The target is a cytoplasmic protein from the bacterium Kouleothrix sp., and the sequence shown may be only one domain of it.

Target sequence: MAYTDDQRQRIAAWIEQKVPRLTAEGCPLCTHASAGYGVERVVVPNLDVPLLAVACRNCGYVMLFNEQAVLGVTT

The starting binder is a nanobody, numbered sequentially along the chain: QVQLVESGGGLVQAGGSLKVSCAASGRYASKLVTAWFRQAPGKEREFVSGIRRDGGTEYADSVKGRFTISRDNTKNTVSLQMDSLKPEDTAVYYCAAAFILIDSDSWSIAFRYWGQGTQVTVSS

Predicted structure:
């Protein structure tokens, strides 16, 4: 399931605010300075909460977050 | 918190050259991915050129071969050298920046920080 452009911007803002070391040091694994990131919603069978996957486009390292913590629940 | 200040715009005759610069300040300013956009009156803002943290560059097809983007990491300044200017290049040029590029084919969606713009006018 693809995130919207607004959701992608909100994910980036959240990372800047809550994970400032990603901003300062790049990917936690490969440290590639220009690493872009893919984002995708991940639903795991028998897990009650959806996850947000943030994947380094240089080395493939995947960070998982609670999606609701990042994007909130607003209707 | 990041602030971006553009400079170097002006009036030039067709075929001429100009250099516009973007100075960044704030925490982690040296880590920014920076791009130039432009907007002519009555048109949508369009991507011109970008430079990644590792120095990788990209150009819109309309400016490729005429414009050169560069970065001075000691001054946190990104510059766009514009050669062989045409009247169609007339626009307000905006500096834009982000720390993280998220999964987008459009450069315009990736940028959270924007300067106020500098006018470039190319007379025929």

None of these effects has been checked at the bench; the structures and the outcomes alike are computed predictions.

The first mutant carried a single swap, F99->T. In the starting design, F99 lay against E16 and T23 of the target. Carrying F99->T, the binder was predicted to attach to the target more firmly, so this mutant became the best design so far. T99 still touched both residues and added a hydrogen bond to E16, while the neighboring I100 gained contact with the target's A12. A likely reason is that threonine's hydroxyl can bond with a carboxylate, which a phenyl ring cannot do.

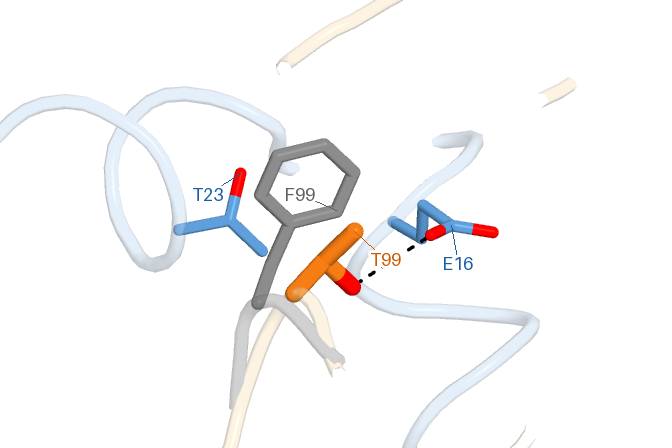
Close-up of F99->T beside the target's E16 and T23, with the old side chain in gray, the new one in orange and the target's residues in blue. The close-ups each come from a single predicted structure, whose polar contacts are dashed; the text counts only contacts that most of the models share.

The second mutant combined K31->R, R52->V and R112->A. K31's side chain had reached the backbone of the target's A24, R52 had no lasting contact, and R112 had rested on A13 and formed a salt bridge with E16. The comment attached to this trio: it seems to hurt predicted binding badly. The best design so far stayed as it was. The model gave no reliable placement for the new side chains, so their contacts can't be described. Alanine has no charge to offer E16, which may be part of the problem, but the three swaps can't be separated.

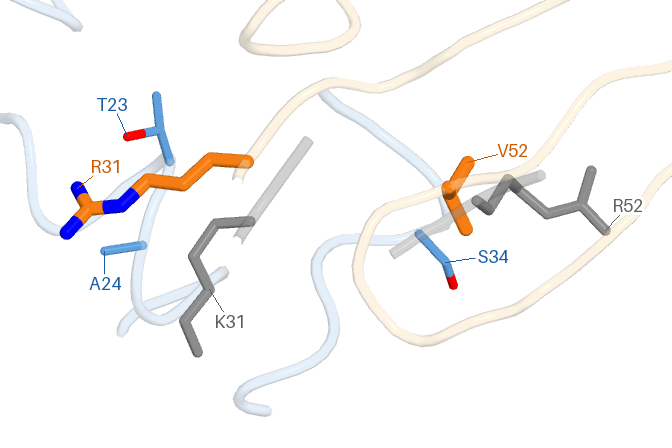
Close-up of K31->R and R52->V, with the target's T23, A24 and S34.

Next came R53->F alone. R53's side chain had hydrogen-bonded to the backbone of the target's T23 and A33, and it had also rested on A33. With this swap made, predicted recognition of the target continued essentially unaltered, and the mutant was not carried forward. F53 lay against A24 and A33, while the backbone hydrogen bond from the binder's D54 to the target's S34 disappeared. Greasy contact with the two alanines may have made up for the lost hydrogen bonds.

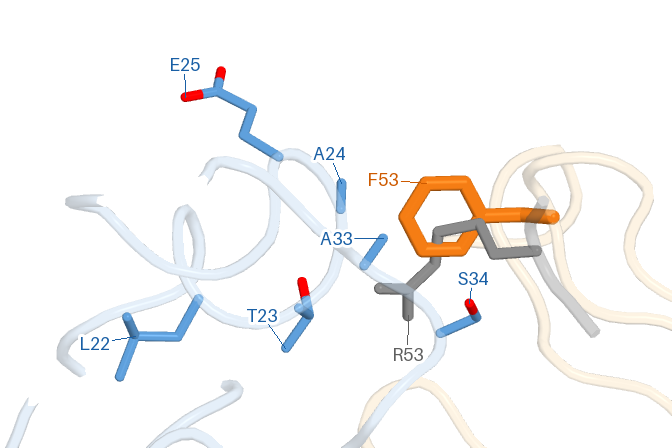
Close-up of R53->F, with the target's T23, A24, A33 and S34 among the residues drawn.

Another mutant took Y28->L, R52->I and R112->L together. Y28's side chain had hydrogen-bonded to the backbone of the target's E16 and touched E16 and P20; R52 still lacked a steady contact; R112 still paired with E16 and rested on A13. Note on this set: predicted binding went down, and the mutant was dropped. The new side chains could not be placed with confidence. Leucine at 112 cannot replace a positive charge facing E16, though the other two swaps may share the blame.

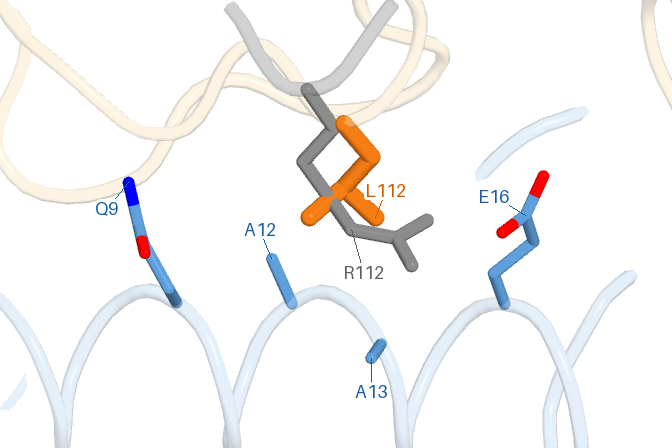
Close-up of R112->L, with the target's Q9, A12, A13 and E16.

R53->Y, R112->F and Y113->K were then tried together. R53 held the backbone of the target's T23 and A33, R112 held E16 by charge, and Y113 both hydrogen-bonded to E16 and lay against it. With these swaps, the binder's engagement with the target was predicted to be severely impaired, so the best design so far stood. The modelled positions were again too uncertain to read. Phenylalanine at 112 removes a charge partner for E16, but that is only one of three changes.

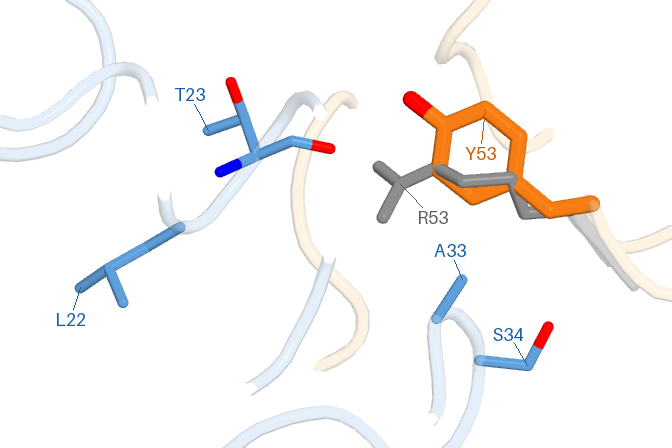
R53->Y laid onto the earlier design's pose, with the target's L22, T23, A33 and S34.

The next mutant joined S104->E, D105->W and R112->Y. S104 and D105 had each made only marginal contact with the target's R57, while R112 kept its salt bridge with E16. Predicted affinity after these swaps stood far below that of the best design so far, which was kept. No dependable new contacts emerged. Tyrosine at 112 is polar but uncharged, so it could not restore the ion pair; what the other two swaps contributed remains unknown.

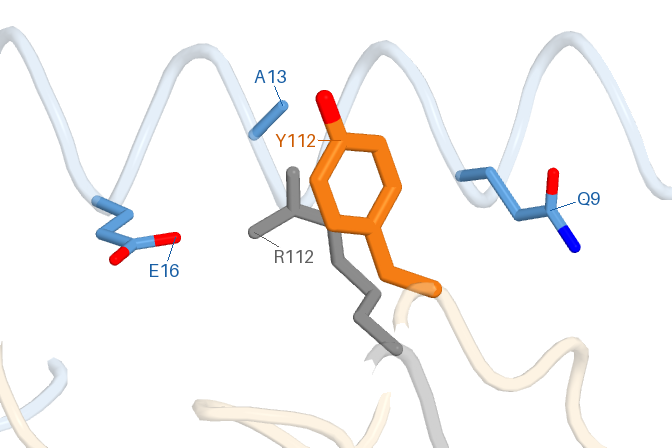
Close-up of R112->Y, with the target's Q9, A13 and E16.

T99->S, L101->I and Y113->L followed. T99 hydrogen-bonded to the target's E16 and touched T23; L101 paired backbone to backbone with Y37; Y113 hydrogen-bonded to E16 and lay against it. Carrying these swaps, the binder was predicted to attach less firmly, and they were discarded. S99 kept its hydrogen bond and I101 its backbone pairing, but L113 had no steady contact, and D54 lost its backbone bond to S34. Leucine's inability to hydrogen-bond with E16 is a plausible cause, though not an isolated one.

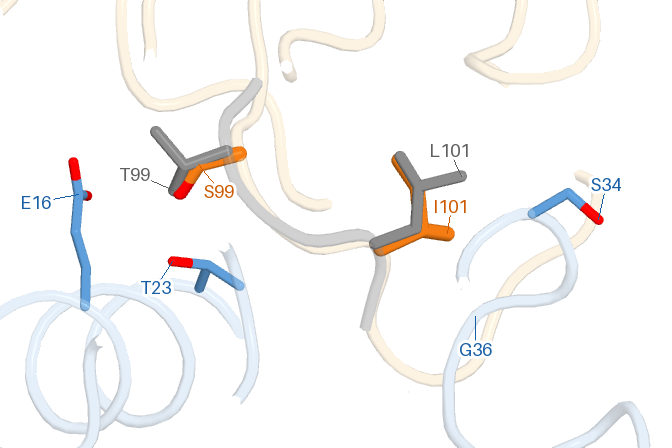
Close-up of T99->S and L101->I, with the target's E16, T23, S34 and G36.

Another trio was L101->Y, I102->T and F111->Y. L101 supplied the backbone pairing with the target's Y37, I102 nestled against R8, A12 and V39, and F111 only grazed Q9. The comment attached to these swaps: they seem to hurt predicted binding greatly. The best design so far was unchanged. The new arrangement was too uncertain to interpret. Threonine is smaller and more polar than isoleucine, so it may have suited A12 and V39 less well.

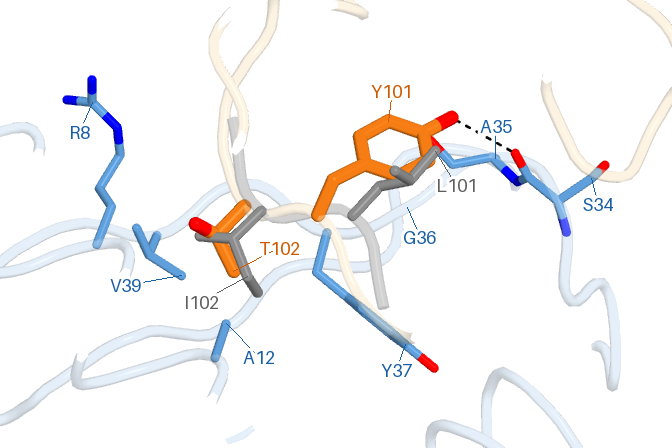
Close-up of L101->Y and I102->T, with the target's R8, A12, Y37 and V39 among the residues drawn.

I100->D, D105->S and R112->G made up the next mutant. I100 had been in contact with the target's A12, I15, T23 and Y37; D105 sat at the edge of R57; R112 paired with E16. With all three made, predicted recognition of the target deteriorated sharply, and the mutant went no further. The model offered no trustworthy pose for the replacements. An aspartate at 100 would put a charge among largely greasy neighbors, a likely penalty, although losing R112's charge may also have mattered.

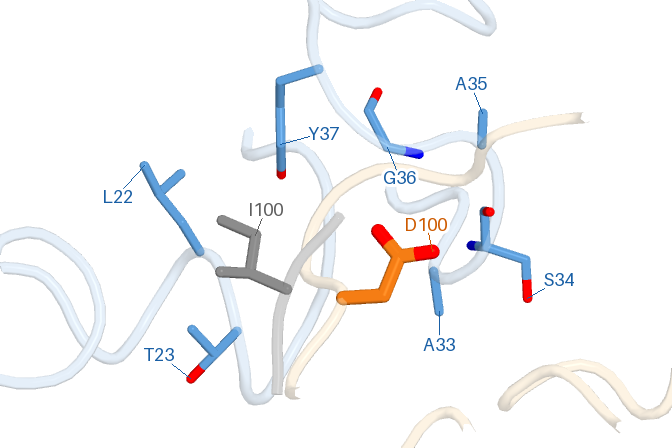
I100->D laid onto the earlier design's pose, with the target's T23 and Y37 among the residues drawn.

Then came Y28->D, R53->F and I109->P. Y28 touched the target's E16 and P20 and hydrogen-bonded to E16's backbone; R53 held the backbone of T23 and A33; I109 rested on D5 and used its own backbone to bond with Q9. Note on this trio: predicted binding went up, and it became the best design so far. D28 had no steady contact, F53 lay against A24 and A33, and P109 kept I109's contacts. Elsewhere, R27 gained a hydrogen bond to T23, R52 one to S34's backbone, and F111 a backbone bond to Q9. K31's bond to A24 was lost, as were D54's packing on S34 and I100's on T23. Since R53->F alone had changed little, the gain probably involved the other swaps or the combination.

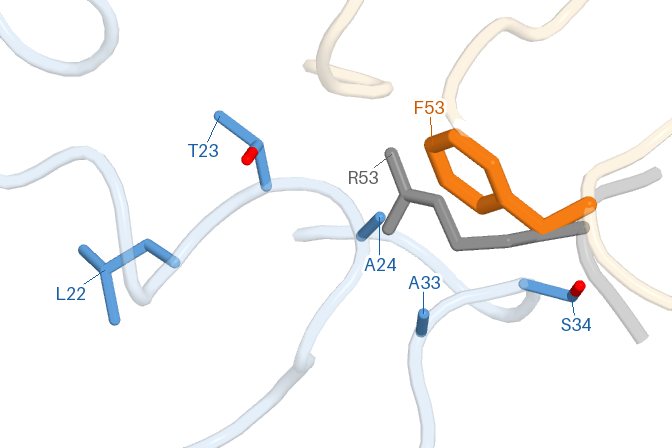
Close-up of R53->F in the three-swap mutant, with the target's T23, A24, A33 and S34 among the residues drawn.

On this new base, D54->Y, L101->G and S104->A were combined. D54 and S104 had only slight contact with the target's S34 and R57, respectively, while L101 still paired by backbone with Y37. With these swaps, engagement with the target was predicted to be heavily impaired, and they were set aside. Their contacts could not be resolved. Glycine makes a chain more flexible, which may have loosened the stretch that pairs with Y37, but the trio hides each swap's share.

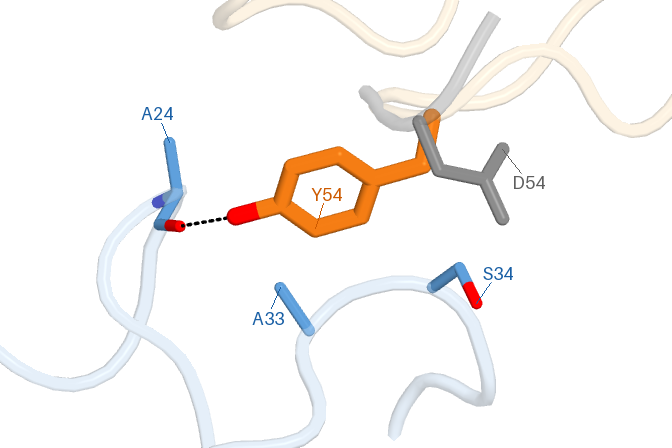
Close-up of D54->Y, with the target's A24, A33 and S34.

T99->L, D103->W and A110->N came next. T99 held the target's E16 and touched T23. D103 formed a salt bridge with R57, lay against R8, bonded through its side chain to V39's backbone and paired by backbone with Y37. A110 just grazed Q9. Predicted affinity after these swaps stood about level with that of the best design so far, which was retained. L99 still touched E16 and T23 but lost the hydrogen bond; W103 kept the backbone pairing and lay against R57; N110 had no steady contact. R112 gained packing on E16 as Y113 lost it. Tryptophan's broad surface may have offset the missing charge, though the combination leaves this open.

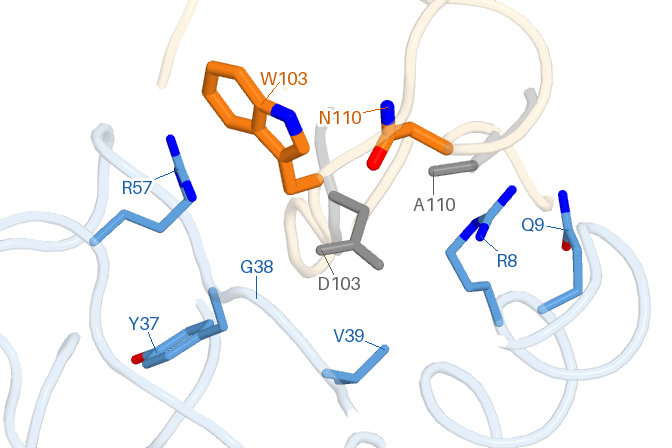
Close-up of D103->W and A110->N, with the target's R8, Q9, Y37, V39 and R57 among the residues drawn.

A mutant with R27->P, F53->S and I102->V was next. R27 hydrogen-bonded to the target's T23, F53 covered A24 and A33, and I102 lay against R8, A12 and V39. Carrying these swaps, the binder was predicted to attach far less firmly, and the best design so far remained in place. No new contacts could be assigned safely. Serine and valine are both smaller than the residues they replaced, so lost greasy surface is a reasonable suspicion.

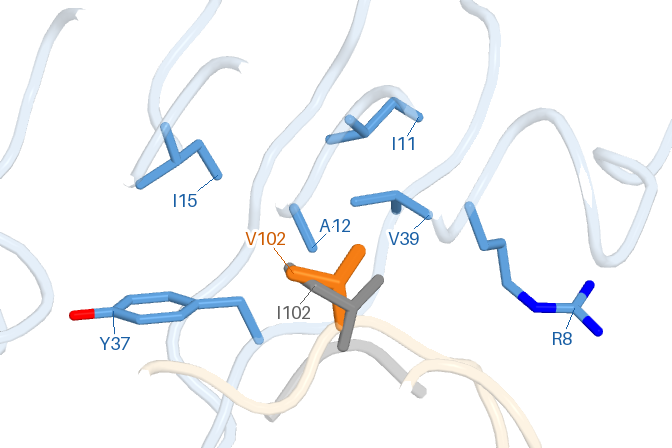
Close-up of I102->V, with the target's R8, A12 and V39 among the residues drawn.

I102->Y was then tested alone, replacing the same isoleucine against the target's R8, A12 and V39. The comment attached to I102->Y: it seems to hurt predicted binding greatly, and it was rejected. The model could not settle the tyrosine's position. With no other swap involved, the loss belongs to this one; tyrosine's greater bulk and its polar hydroxyl probably suit the site poorly.

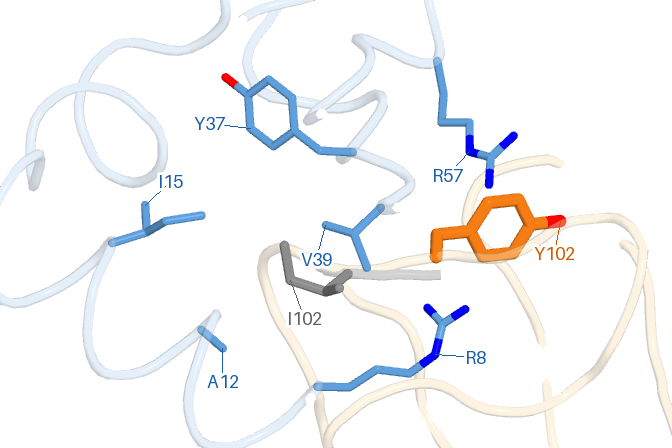
Close-up of I102->Y, with the target's R8, A12 and V39 among the residues drawn.

Next, R52->L, A110->N and F111->M were joined. R52's side chain had bonded to the backbone of the target's S34, A110 had grazed Q9, and F111 had bonded to Q9 through its own backbone. With these swaps made, predicted recognition of the target improved, and the mutant became the best design so far. L52 now lay against S34, N110 still only grazed Q9, and M111 kept the backbone bond. These modest changes don't explain the gain, and no one swap can be credited.

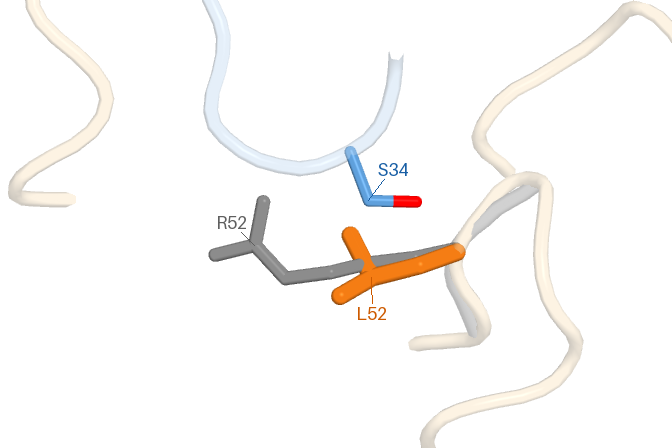
Close-up of R52->L beside the target's S34.

D105->E followed as a single swap on the new base, where D105 formed a salt bridge with the target's R57. Note on D105->E: predicted binding stayed put, so the best design so far was kept. E105 made only fleeting contact with R57. Because glutamate carries the same negative charge, some attraction may have survived without a close salt bridge.

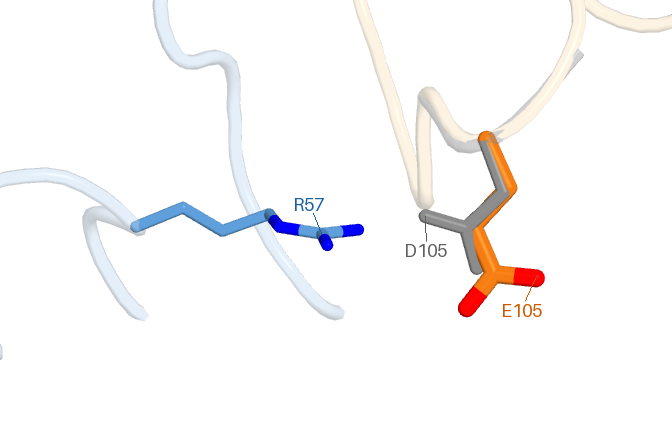
Close-up of D105->E beside the target's R57.

R27->K, L52->I and Y113->L were then combined. R27 hydrogen-bonded to the target's T23, L52 lay against S34, and Y113 bonded to and rested on E16. With these swaps, the binder's engagement with the target was predicted to be impaired, and they were abandoned. K27 and L113 had no steady contact, and I52 only skimmed S34. Leucine at 113 again could not hydrogen-bond with E16, a probable but unproven contributor.

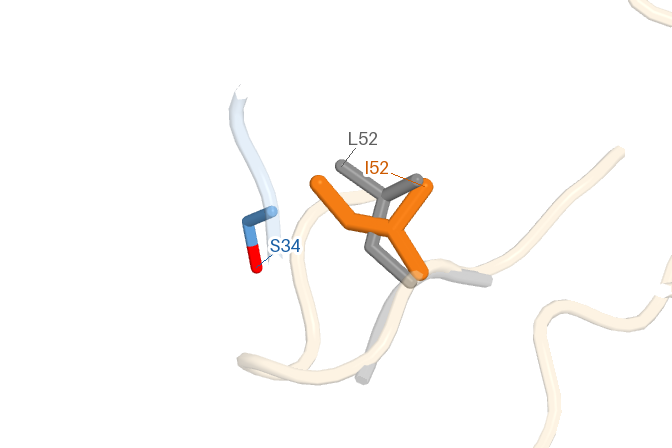
Close-up of L52->I beside the target's S34.

Another mutant carried L52->F, F53->V and P109->E. L52 lay against the target's S34, F53 against A24 and A33, and P109 bonded to Q9 through its backbone. Predicted affinity after these swaps stood far below that of the best design so far, which was kept. F52 had no steady contact, and V53 merely skimmed A33 and S34. E109 kept the Q9 bond and formed a salt bridge with R8, but it sat close to D5. R27 and I100 gained packing on T23, and D54 on S34, while I100 lost contact with L22 and D103 lost its salt bridge with R8. Repulsion between E109 and D5, both negative, may have contributed.

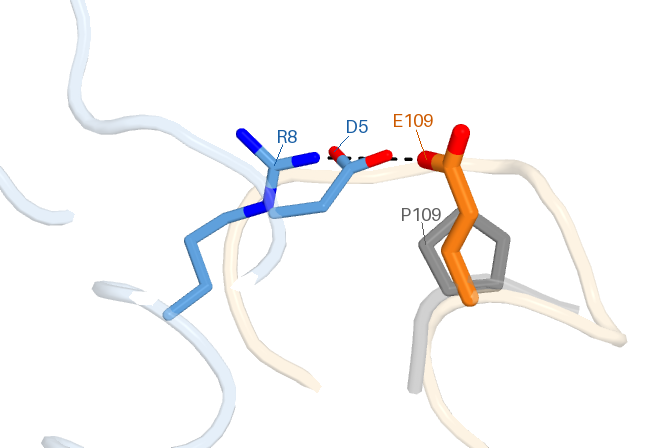
Close-up of P109->E, with the target's D5 and R8.

L101->F was tried by itself, at the position paired backbone to backbone with the target's Y37. Carrying L101->F, the binder was predicted to attach less firmly, and the swap was not kept. F101 preserved the pairing, but the nearby D103 lost its salt bridge with R8. The bulkier ring may have disturbed its neighbor.

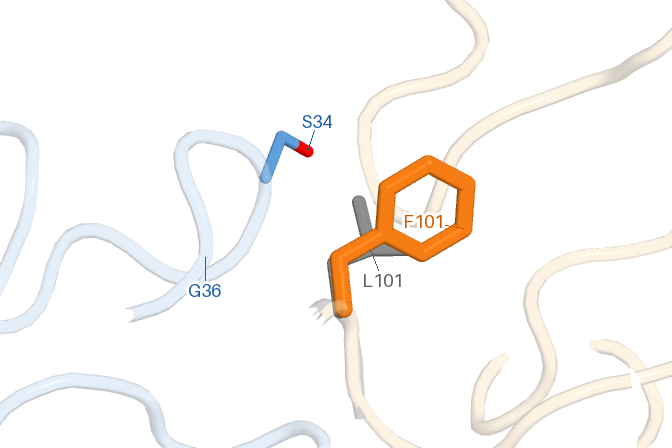
Close-up of L101->F, with the target's S34 and G36.

The overall best was therefore the mutant that brought in R52->L, A110->N and F111->M, on top of F99->T, Y28->D, R53->F and I109->P. It was predicted to bind far more strongly than the starting design: QVQLVESGGGLVQAGGSLKVSCAASGRDASKLVTAWFRQAPGKEREFVSGILFDGGTEYADSVKGRFTISRDNTKNTVSLQMDSLKPEDTAVYYCAAATILIDSDSWSPNMRYWGQGTQVTVSS

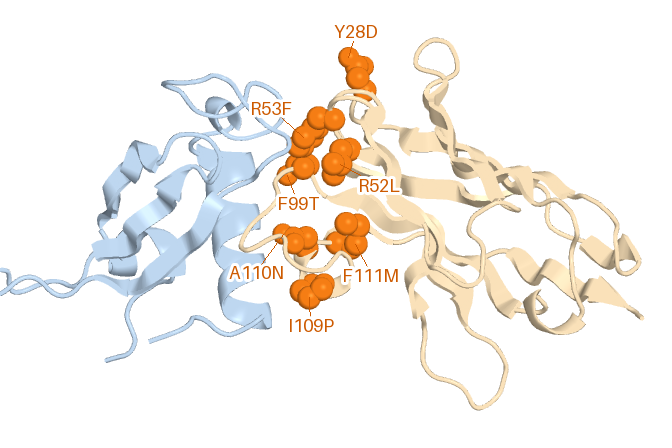
The whole final complex, with the target in pale blue, the binder in pale orange and the side chains that differ from the start as orange spheres.

What does this target want from a binder? The predictions favor a greasy center, with I100 against A12, I15, L22 and Y37, and I102 against R8, I11, A12 and V39. Position 102 looks especially strict: tyrosine alone cost a great deal, and mutants including threonine or valine there also fared far worse. Aspartate at 100 is best avoided, though it was tested only in company. Between them, L101 supplies a backbone pairing with Y37; leucine is the safest choice, since phenylalanine alone weakened predicted binding even with that pairing intact.

Around E16, the predictions favor keeping R112 for its positive charge and Y113 for its hydrogen bond. Every mutant that replaced either one did worse, but always alongside other swaps. Threonine at 99 clearly beat phenylalanine, yet a mutant with leucine there held level, so its hydrogen bond to E16 may not be essential.

Near R8 and R57, acidic residues at 103 and 105 fit the charges. Neither contact looks absolute: glutamate at 105 held level, as did a mutant with tryptophan at 103. At the edge formed by A24, A33 and S34, phenylalanine at 53 and leucine at 52 belong to the favored design, although phenylalanine alone was no better than arginine. Near Q9, the backbone at 109 and 111 does the bonding, so proline and methionine can serve there. An acidic side chain at 109 is a risk beside D5, with the caution that it, too, was tried only in combination.